Nanobody variants against an archaeal GIY-YIG nuclease family protein

The target was a GIY-YIG nuclease family protein from Candidatus Bathyarchaeota archaeon.

Target sequence: MKKKFVYIHISSLGDDVRIVSVSSTLPNAMGKTAKFMERHELDKGYRLNAIEKWEQNSESELPEEIWEYKFTRIDKPKRWVSSKEKRQLTS

Starting nanobody, numbered sequentially along the chain: QVQLQESGGGLVQAGGSLRLSCAASGNIFIHYYIGWYRQAPGKEREFVAGITYAFTRYADSVKGRFTISRDNAKNTVYLQMNSLKPEDTAVYYCAAVNLMDMERYWGQGTQVTVSS

Predicted complex (target, then binder):
């Protein structure tokens, strides 16, 4: 049986936590997230943005993978960091 | 680092209700899964209910009777337990999992006892 996934963009700033978009592919979720971040530019240093990959119709309690849009180096722009990335990243 | 404290356990008659609370002290970001687990004497710890911001999940044995919810402003997750049965008797634990690295943090547990 072919697995189907959904990609959910969740944003958080303080107690403002919301599902911003739901997409069928990771590139679409990332594109929608980029547009969301442009609209919230004044918050960009404080707002968390993540994408969660969930298997549809699954009994799993956990997502398959998540990505967080964050700094990994002080001298480089933010990038998507996957939960499956093998190297430990300093936050 | 997340520290968890359960509360709300106690003695209740079959058919009754309890609400458990799991208060977190520390930074819980949107990347945390919170779950309730239980362990009866002589048995393995078993999953009861779990919540992320996106979804809730329930063990088959508690579906329709238990409800998990969260209050992000209070960093607290609740388990509403209705129609309790003697077989629900256990120590109930909450756990938090950081979804970015799968580190799991446990509370100390709260006893729930359901008398017939």
């Amino acid at each position: 049986m072919k697995k189907k996934f959904v990609y959910i963009h969740i944003s958080s700033l303080g107690d403002d936590v919301r599902i911003v978009s739901v997409s069928s592919t990771l590139p679409n979720a990332m594109g929608k997230t980029a547009k969301f971040m442009e609209r919230h530019e004044l918050d960009k240093g404080y707002r968390l943005n993540a994408i969660e990959k969930w298997e549809q119709n699954s009994e799993s309690e956990l997502p398959e993978e998540i990505w967080e849009y964050k700094f990994t180096r002080i001298d480089k722009p933010k990038r998507w960091v996957s939960s499956k990335e093998k190297r430990q990243l300093t936050s | 680092q997340v520290q968890l404290q359960e509360s709300g356990g106690g003695l209740v008659q079959a058919g009754g209700s309890l609400r458990l609370s799991c208060a977190a002290s520390g930074n819980i970001f949107i990347h945390y899964y919170i779950g309730w687990y239980r362990q009866a004497p002589g048995k393995e710890r078993e999953f009861v209910a779990g919540i992320t911001y996106a979804f809730t999940r329930y063990a088959d044995s508690v579906k329709g009777r238990f409800t998990i919810s969260r209050d992000n402003a209070k960093n607290t997750v609740y388990l509403q337990m209705n129609s309790l049965k003697p077989e629900d008797t256990a120590v109930y634990y909450c756990a938090a999992v950081n979804l970015m690295d799968m580190e799991r943090y446990w509370g100390q547990g709260t006893q729930v006892t359901v008398s017939s």

All structures and outcomes here were computed, and no affinity was measured.

The first variant carried the swaps F55L/R57Q in CDR2 of the starting nanobody, the initial template. Neither old residue had assignable contacts, because the template could not be placed reliably on the target. The variant came out behind in the prediction. Its position was also uncertain, so contacts offered no explanation.

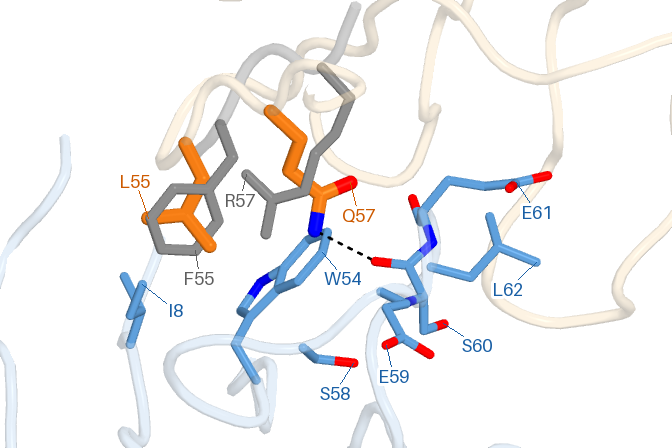
Binder swaps F55L/R57Q, with old side chains in gray, new ones in orange and target I8, W54 and S58 to L62 in blue. Dashes in these pictures mark polar contacts in a single prediction; a bond that most other predictions lack is treated as absent in the text.

Y33V/A54P/L99E changed one residue in each CDR, none with known contacts. Predicted affinity decreased, and no dependable binding mode emerged.

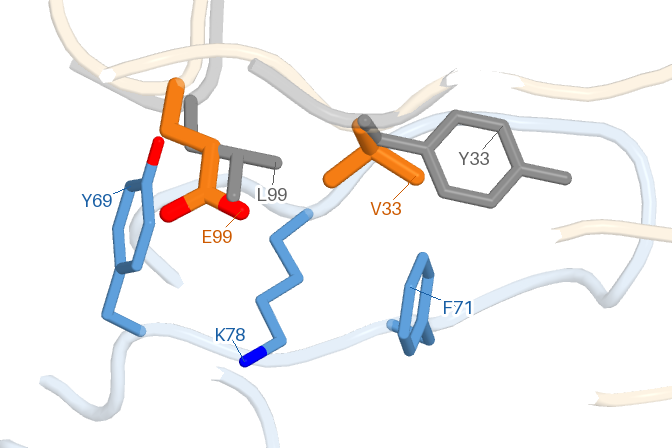
Y33V and L99E near target Y69, F71 and K78, with the old binder laid onto the new pose.

Y33N/F55M/M100Y removed aromatic rings from CDR1 and CDR2 and added one to CDR3, again at sites without known partners. This was a poorer predicted binder, with an unresolved interface.

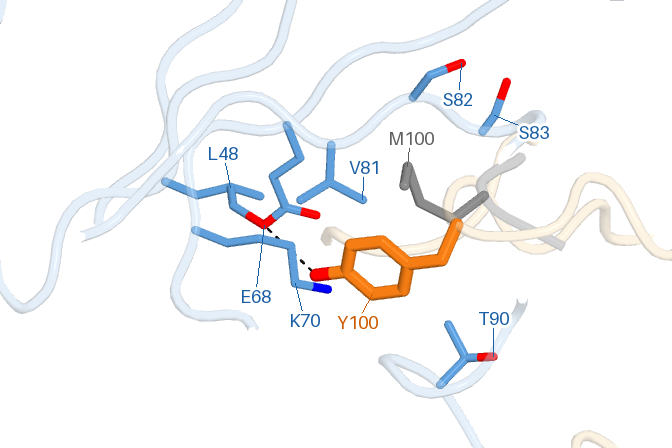
M100Y with target L48, E68, K70 and V81 to S83.

F29W/M100Q enlarged a CDR1 ring and made a CDR3 side chain polar, both in undefined surroundings. The prediction put it behind the template without locating it convincingly.

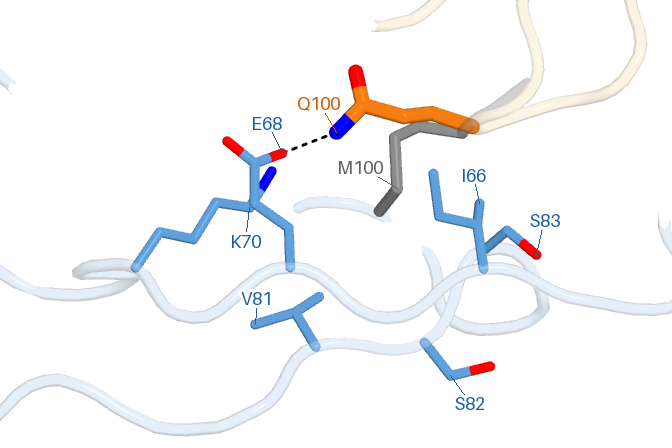
M100Q with target I66, E68, K70 and V81 to S83.

Y33K/A54V introduced a positive charge and a branched side chain in place of residues with no established contacts. Predicted affinity was about unchanged, and the placement remained unreliable.

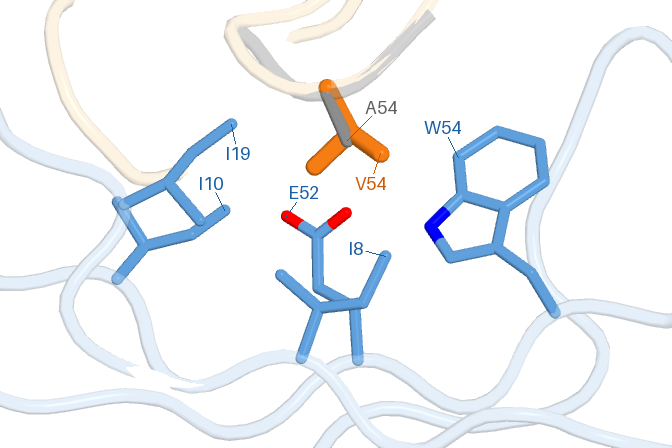
A54V with target I8, I10, I19, E52 and W54.

I30T/Y33T put threonine at two CDR1 positions whose partners were unknown. It came out roughly level with the template in the prediction and likewise lacked a settled pose.

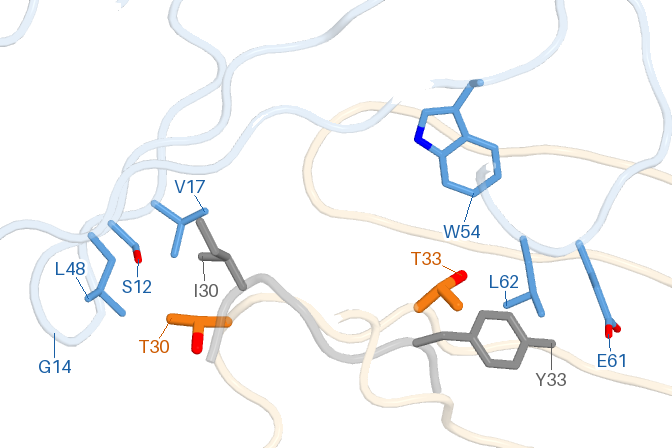
I30T/Y33T with target S12, V17, L48, W54, E61 and L62.

Y33N/T52L exchanged a ring for an amide and a hydroxyl side chain for a hydrophobic one, with no contacts known for either. Predicted affinity fell, for reasons the uncertain structure could not reveal.

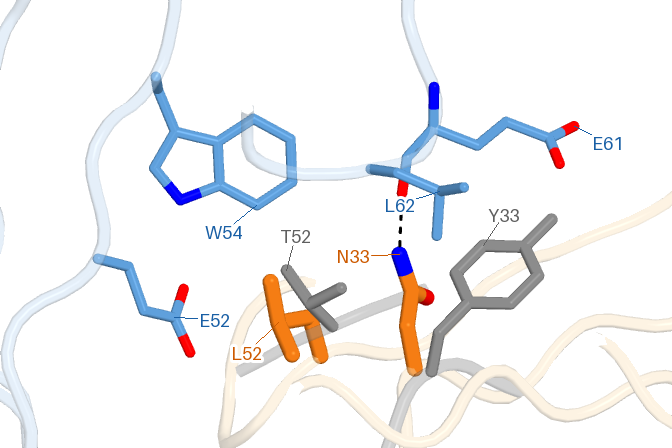
Y33N/T52L with target E52, W54, E61 and L62.

H31G/F55I replaced rings in CDR1 and CDR2, neither with defined neighbors on the target. The variant came out far ahead in the prediction and became the template. It adopted a credible pose, with I55 resting against target I8 and W54, and G31 only grazing target I66 and E68. Removing the histidine may have allowed a closer approach, and isoleucine may have suited the hydrophobic strand surface, but the effects were not separated.

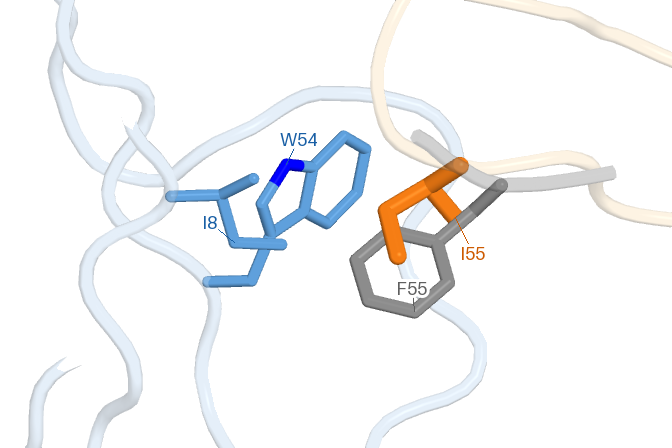
F55I with target I8 and W54.

I30F/Y53A/D101T came next. I30 had lain against target I10, S12, L48, N49 and A50, Y53 had covered target I10 and V17, and D101 had brushed target K86 and T90. Predicted affinity increased, and this variant became the template. F30 kept the same partners, A53 retained only I10, and T101 made no lasting contact. Binder N72 gained a hydrogen bond to the target D15 backbone and binder M102 reached target L62, while binder F29, T52 and A54 each lost some packing. More bulk at 30 with less at 53 may have seated the loops better, although no swap could be credited alone.

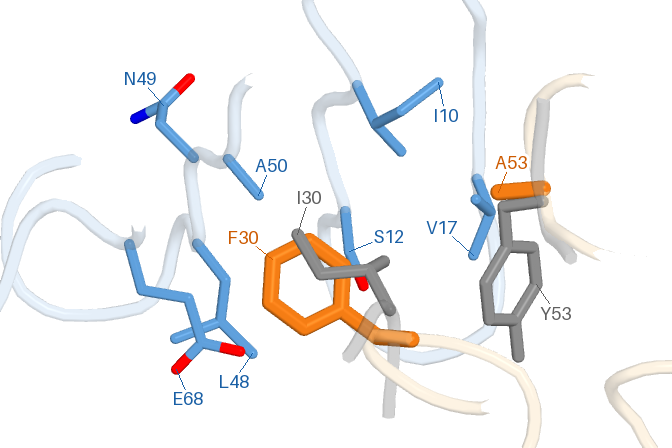
I30F and Y53A with target I10, S12, V17 and L48 to A50.

In Y33R/I34V/R57K, the outgoing Y33 had hydrogen-bonded to target E61 and packed against E61 and L62. R57 had bonded to the backbone of target S58 and S60 and lain along E59, while I34 had no persistent contact. The result was a poorer predicted binder. R33 formed a salt bridge and a backbone hydrogen bond with E61, K57 kept the backbone bonds, and V34 stayed off the target. These contacts did not explain the decline.

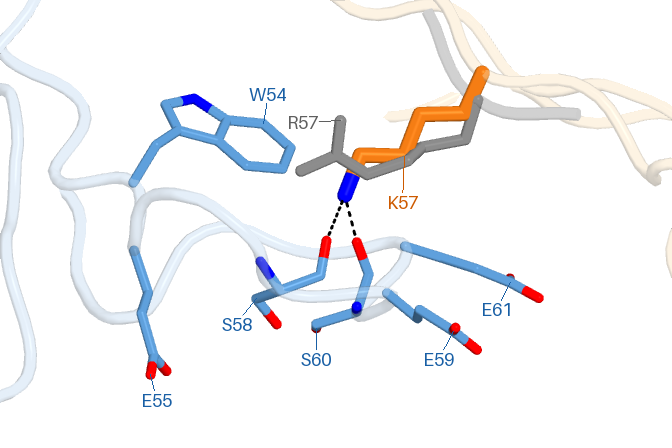
R57K with target W54, E55 and S58 to E61.

F30V/R57G/M102Y altered the ring on the target patch around I10 and L48, the arginine holding the target S58 to S60 loop, and the methionine on target L62. Predicted affinity dropped sharply, and the pose became unreliable. Shortening two well-engaged side chains together was a plausible cause, though the tyrosine may also have contributed.

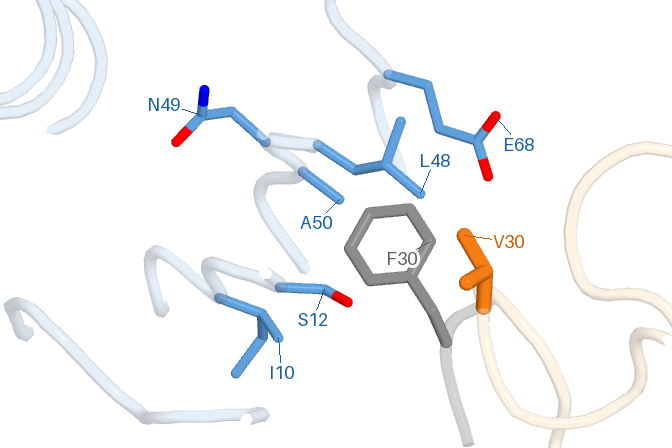
F30V with target I10, S12 and L48 to A50, the variant laid onto the template's pose.

Y33F/L99Y removed the hydroxyl bonded to target E61 and replaced a leucine that touched target P63 and I66. It came out far behind in the prediction. F33 only packed against E61, whereas Y99 added a hydrogen bond to target E52 and contact with target W54. Binder F47 shifted from target E61 to E59, and binder N72 lost its bond to target D15. The missing hydroxyl or the larger ring at 99 may have displaced the nanobody.

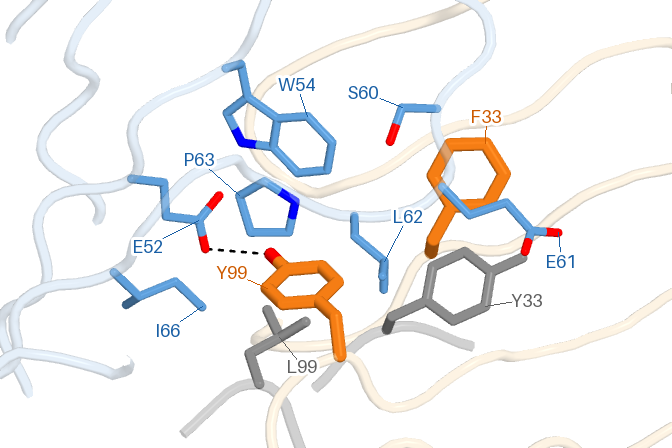
Y33F/L99Y with target E52, W54, E61, L62, P63 and I66.

Y33N/A54W/R57K changed the residues facing target E61 and L62, target I8, and the target S58 to S60 loop, respectively. This was a much poorer predicted binder, with no trustworthy placement. Tryptophan may not have fitted the space alanine occupied, and asparagine may have been too short to replace the tyrosine.

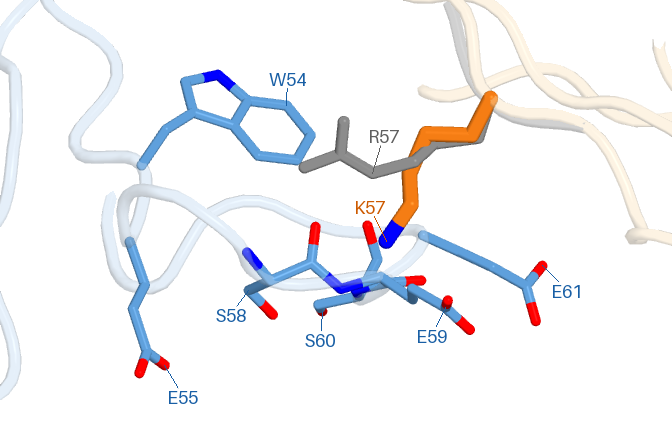
R57K with target W54 and S58 to E61, the variant laid onto the template's pose.

Y33R/A53R/R57K placed basic residues where Y33 had met target E61 and L62, A53 had met target I10, and R57 had bound the target loop backbone. Predicted affinity decreased greatly, and the interface could no longer be resolved. Since the earlier Y33R/I34V/R57K had kept its pose, suspicion fell on the long, charged R53 beside hydrophobic I10.

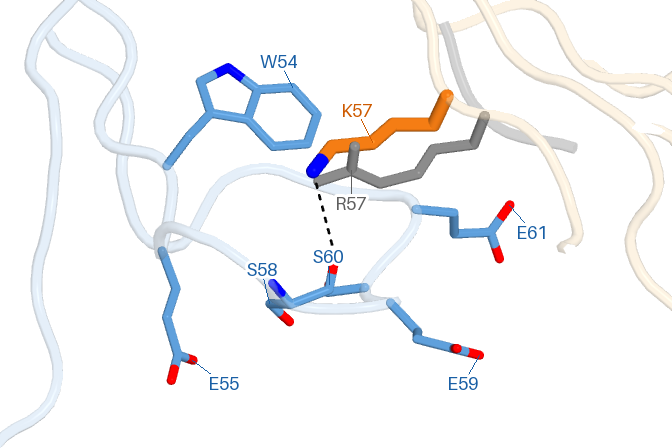
R57K with target W54, E55 and S58 to E61.

R57L/M100K replaced the hydrogen-bond donor to target S58 and S60, and a methionine nestled among target I66, E68, V81 and S83. The prediction placed it far behind, without a dependable pose. Leucine's side chain cannot donate hydrogen bonds, and lysine would bring charge into a partly hydrophobic site, so either could have been responsible.

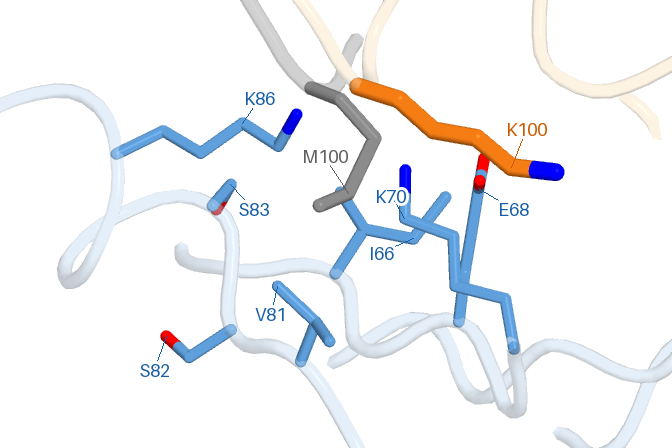
M100K with target I66, E68, V81 and S83, the variant laid onto the template's pose.

F29M/I55W exchanged a ring that skimmed target V17 and an isoleucine lying on target W54. Predicted affinity went down. Both new residues kept those partners, while binder R57 gained a bond to the target E59 backbone and binder V97 reached target L62. The larger tryptophan found no new partner, but the contacts gave no clear reason for the loss.

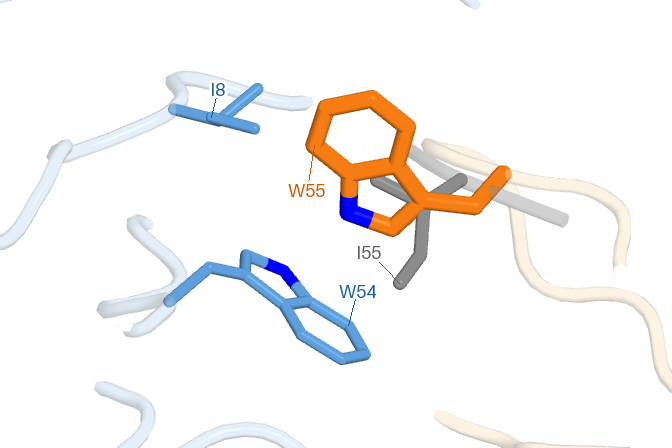
I55W with target I8 and W54.

A53F/A54V enlarged the alanines that touched target I10 and I8, respectively. It proved a much poorer predicted binder. F53 spread to target V17, R18 and I19, and V54 reached target W54, but binder Y37 lost its hydrogen bond to target E61. The added bulk may have pushed the nanobody out of register despite the wider contact.

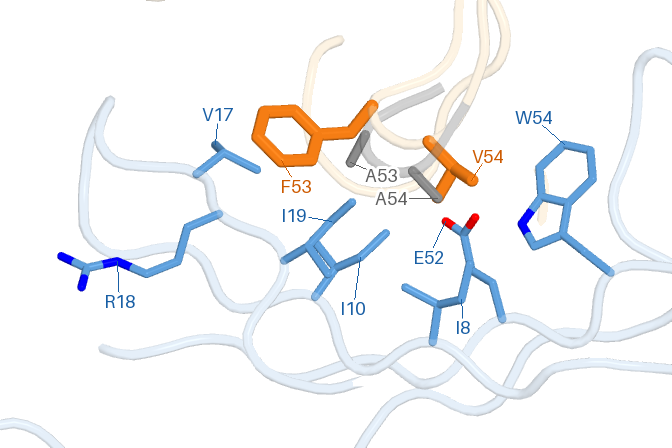
A53F/A54V with target I8, I10, V17 to I19 and W54.

Y33R/L99M replaced the tyrosine on target E61 and L62 and the leucine on target P63 and I66. This variant came out behind in the prediction. R33 formed a salt bridge with E61, and M99 added packing with L62 and a backbone hydrogen bond to target R87. Every variant carrying R33 had fallen behind, suggesting that charge pairing did not replace the tyrosine's ring and hydroxyl, although the swap was never tested alone.

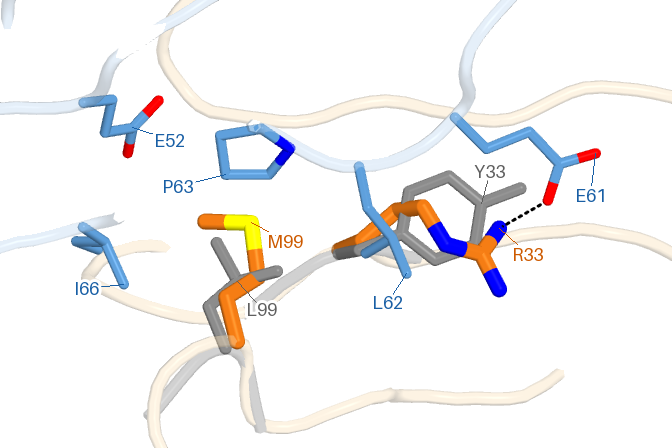
Y33R/L99M with target E52, E61, L62, P63 and I66.

R57K/Y58V changed the arginine engaging target S58, E59 and S60, and an adjacent tyrosine with no stable contact. It was a better predicted binder and became the template. K57 kept the backbone bonds and lay against target W54 instead of E59, while V58 remained off the target. Binder Y37 gained packing with target E61, and binder A54 with target E52. CDR2 may have settled more closely, but neither swap was isolated, and the earlier losses with K57 all involved other swaps.

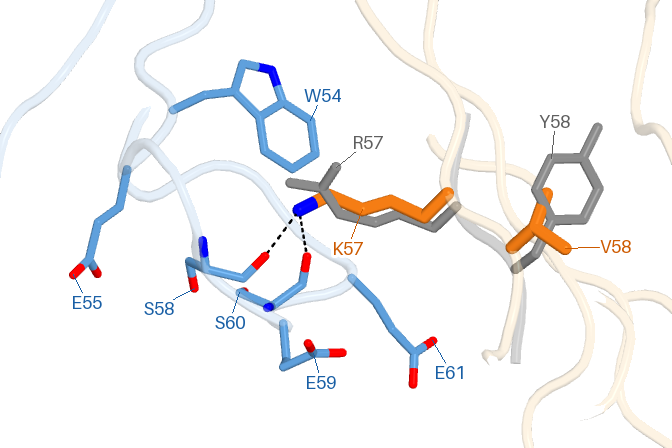
R57K/Y58V with target W54, E55 and S58 to E61.

That variant was the best overall. It carried I30F/H31G/Y53A/F55I/R57K/Y58V/D101T, had a confidently modelled interface and came out far ahead of the start in the prediction.

Final nanobody: QVQLQESGGGLVQAGGSLRLSCAASGNIFFGYYIGWYRQAPGKEREFVAGITAAITKVADSVKGRFTISRDNAKNTVYLQMNSLKPEDTAVYYCAAVNLMTMERYWGQGTQVTVSS

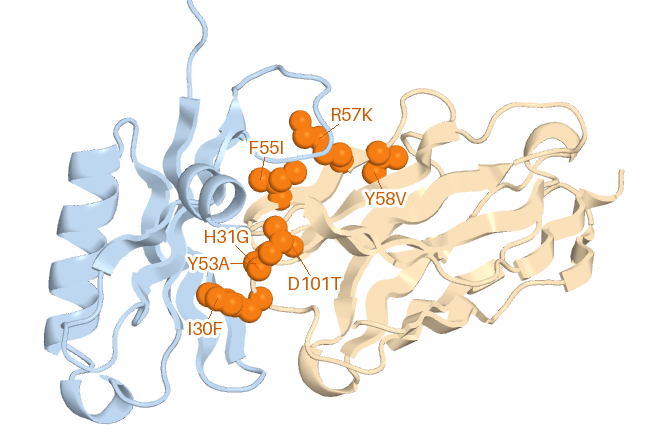
The final complex, with the target in pale blue, the binder in pale orange and side chains that differ from the start as orange spheres.

The predictions favored hydrophobic coverage of the target's strands, edged by hydrogen bonds to its loops, although the grouped swaps left individual preferences inferred. The favored binder placed F30 on the target patch around I10 and L48, small residues at 53 and 54 over target I10 and I8, and isoleucine at 55 against target W54, with glycine at 31. Its aliphatic L99, M100 and M102 covered target L62, P63, I66 and V81. For polar contacts, the predictions favored binder tyrosines 33 and 37 on target E61, and a long hydrogen-bond donor at 57, lysine or arginine, for the backbone of target S58 and S60. Binder T52 and N72 added bonds to target E52 and D15.

On the same template or its successors, the predictions argued against combinations that put bulk or charge at binder positions 53 and 54, large rings at 55 or 99, or lysine at 100, and against those that shortened F30, replaced Y33 or removed the donor at 57. Extra contacts or a new salt bridge did not by themselves signal higher predicted affinity.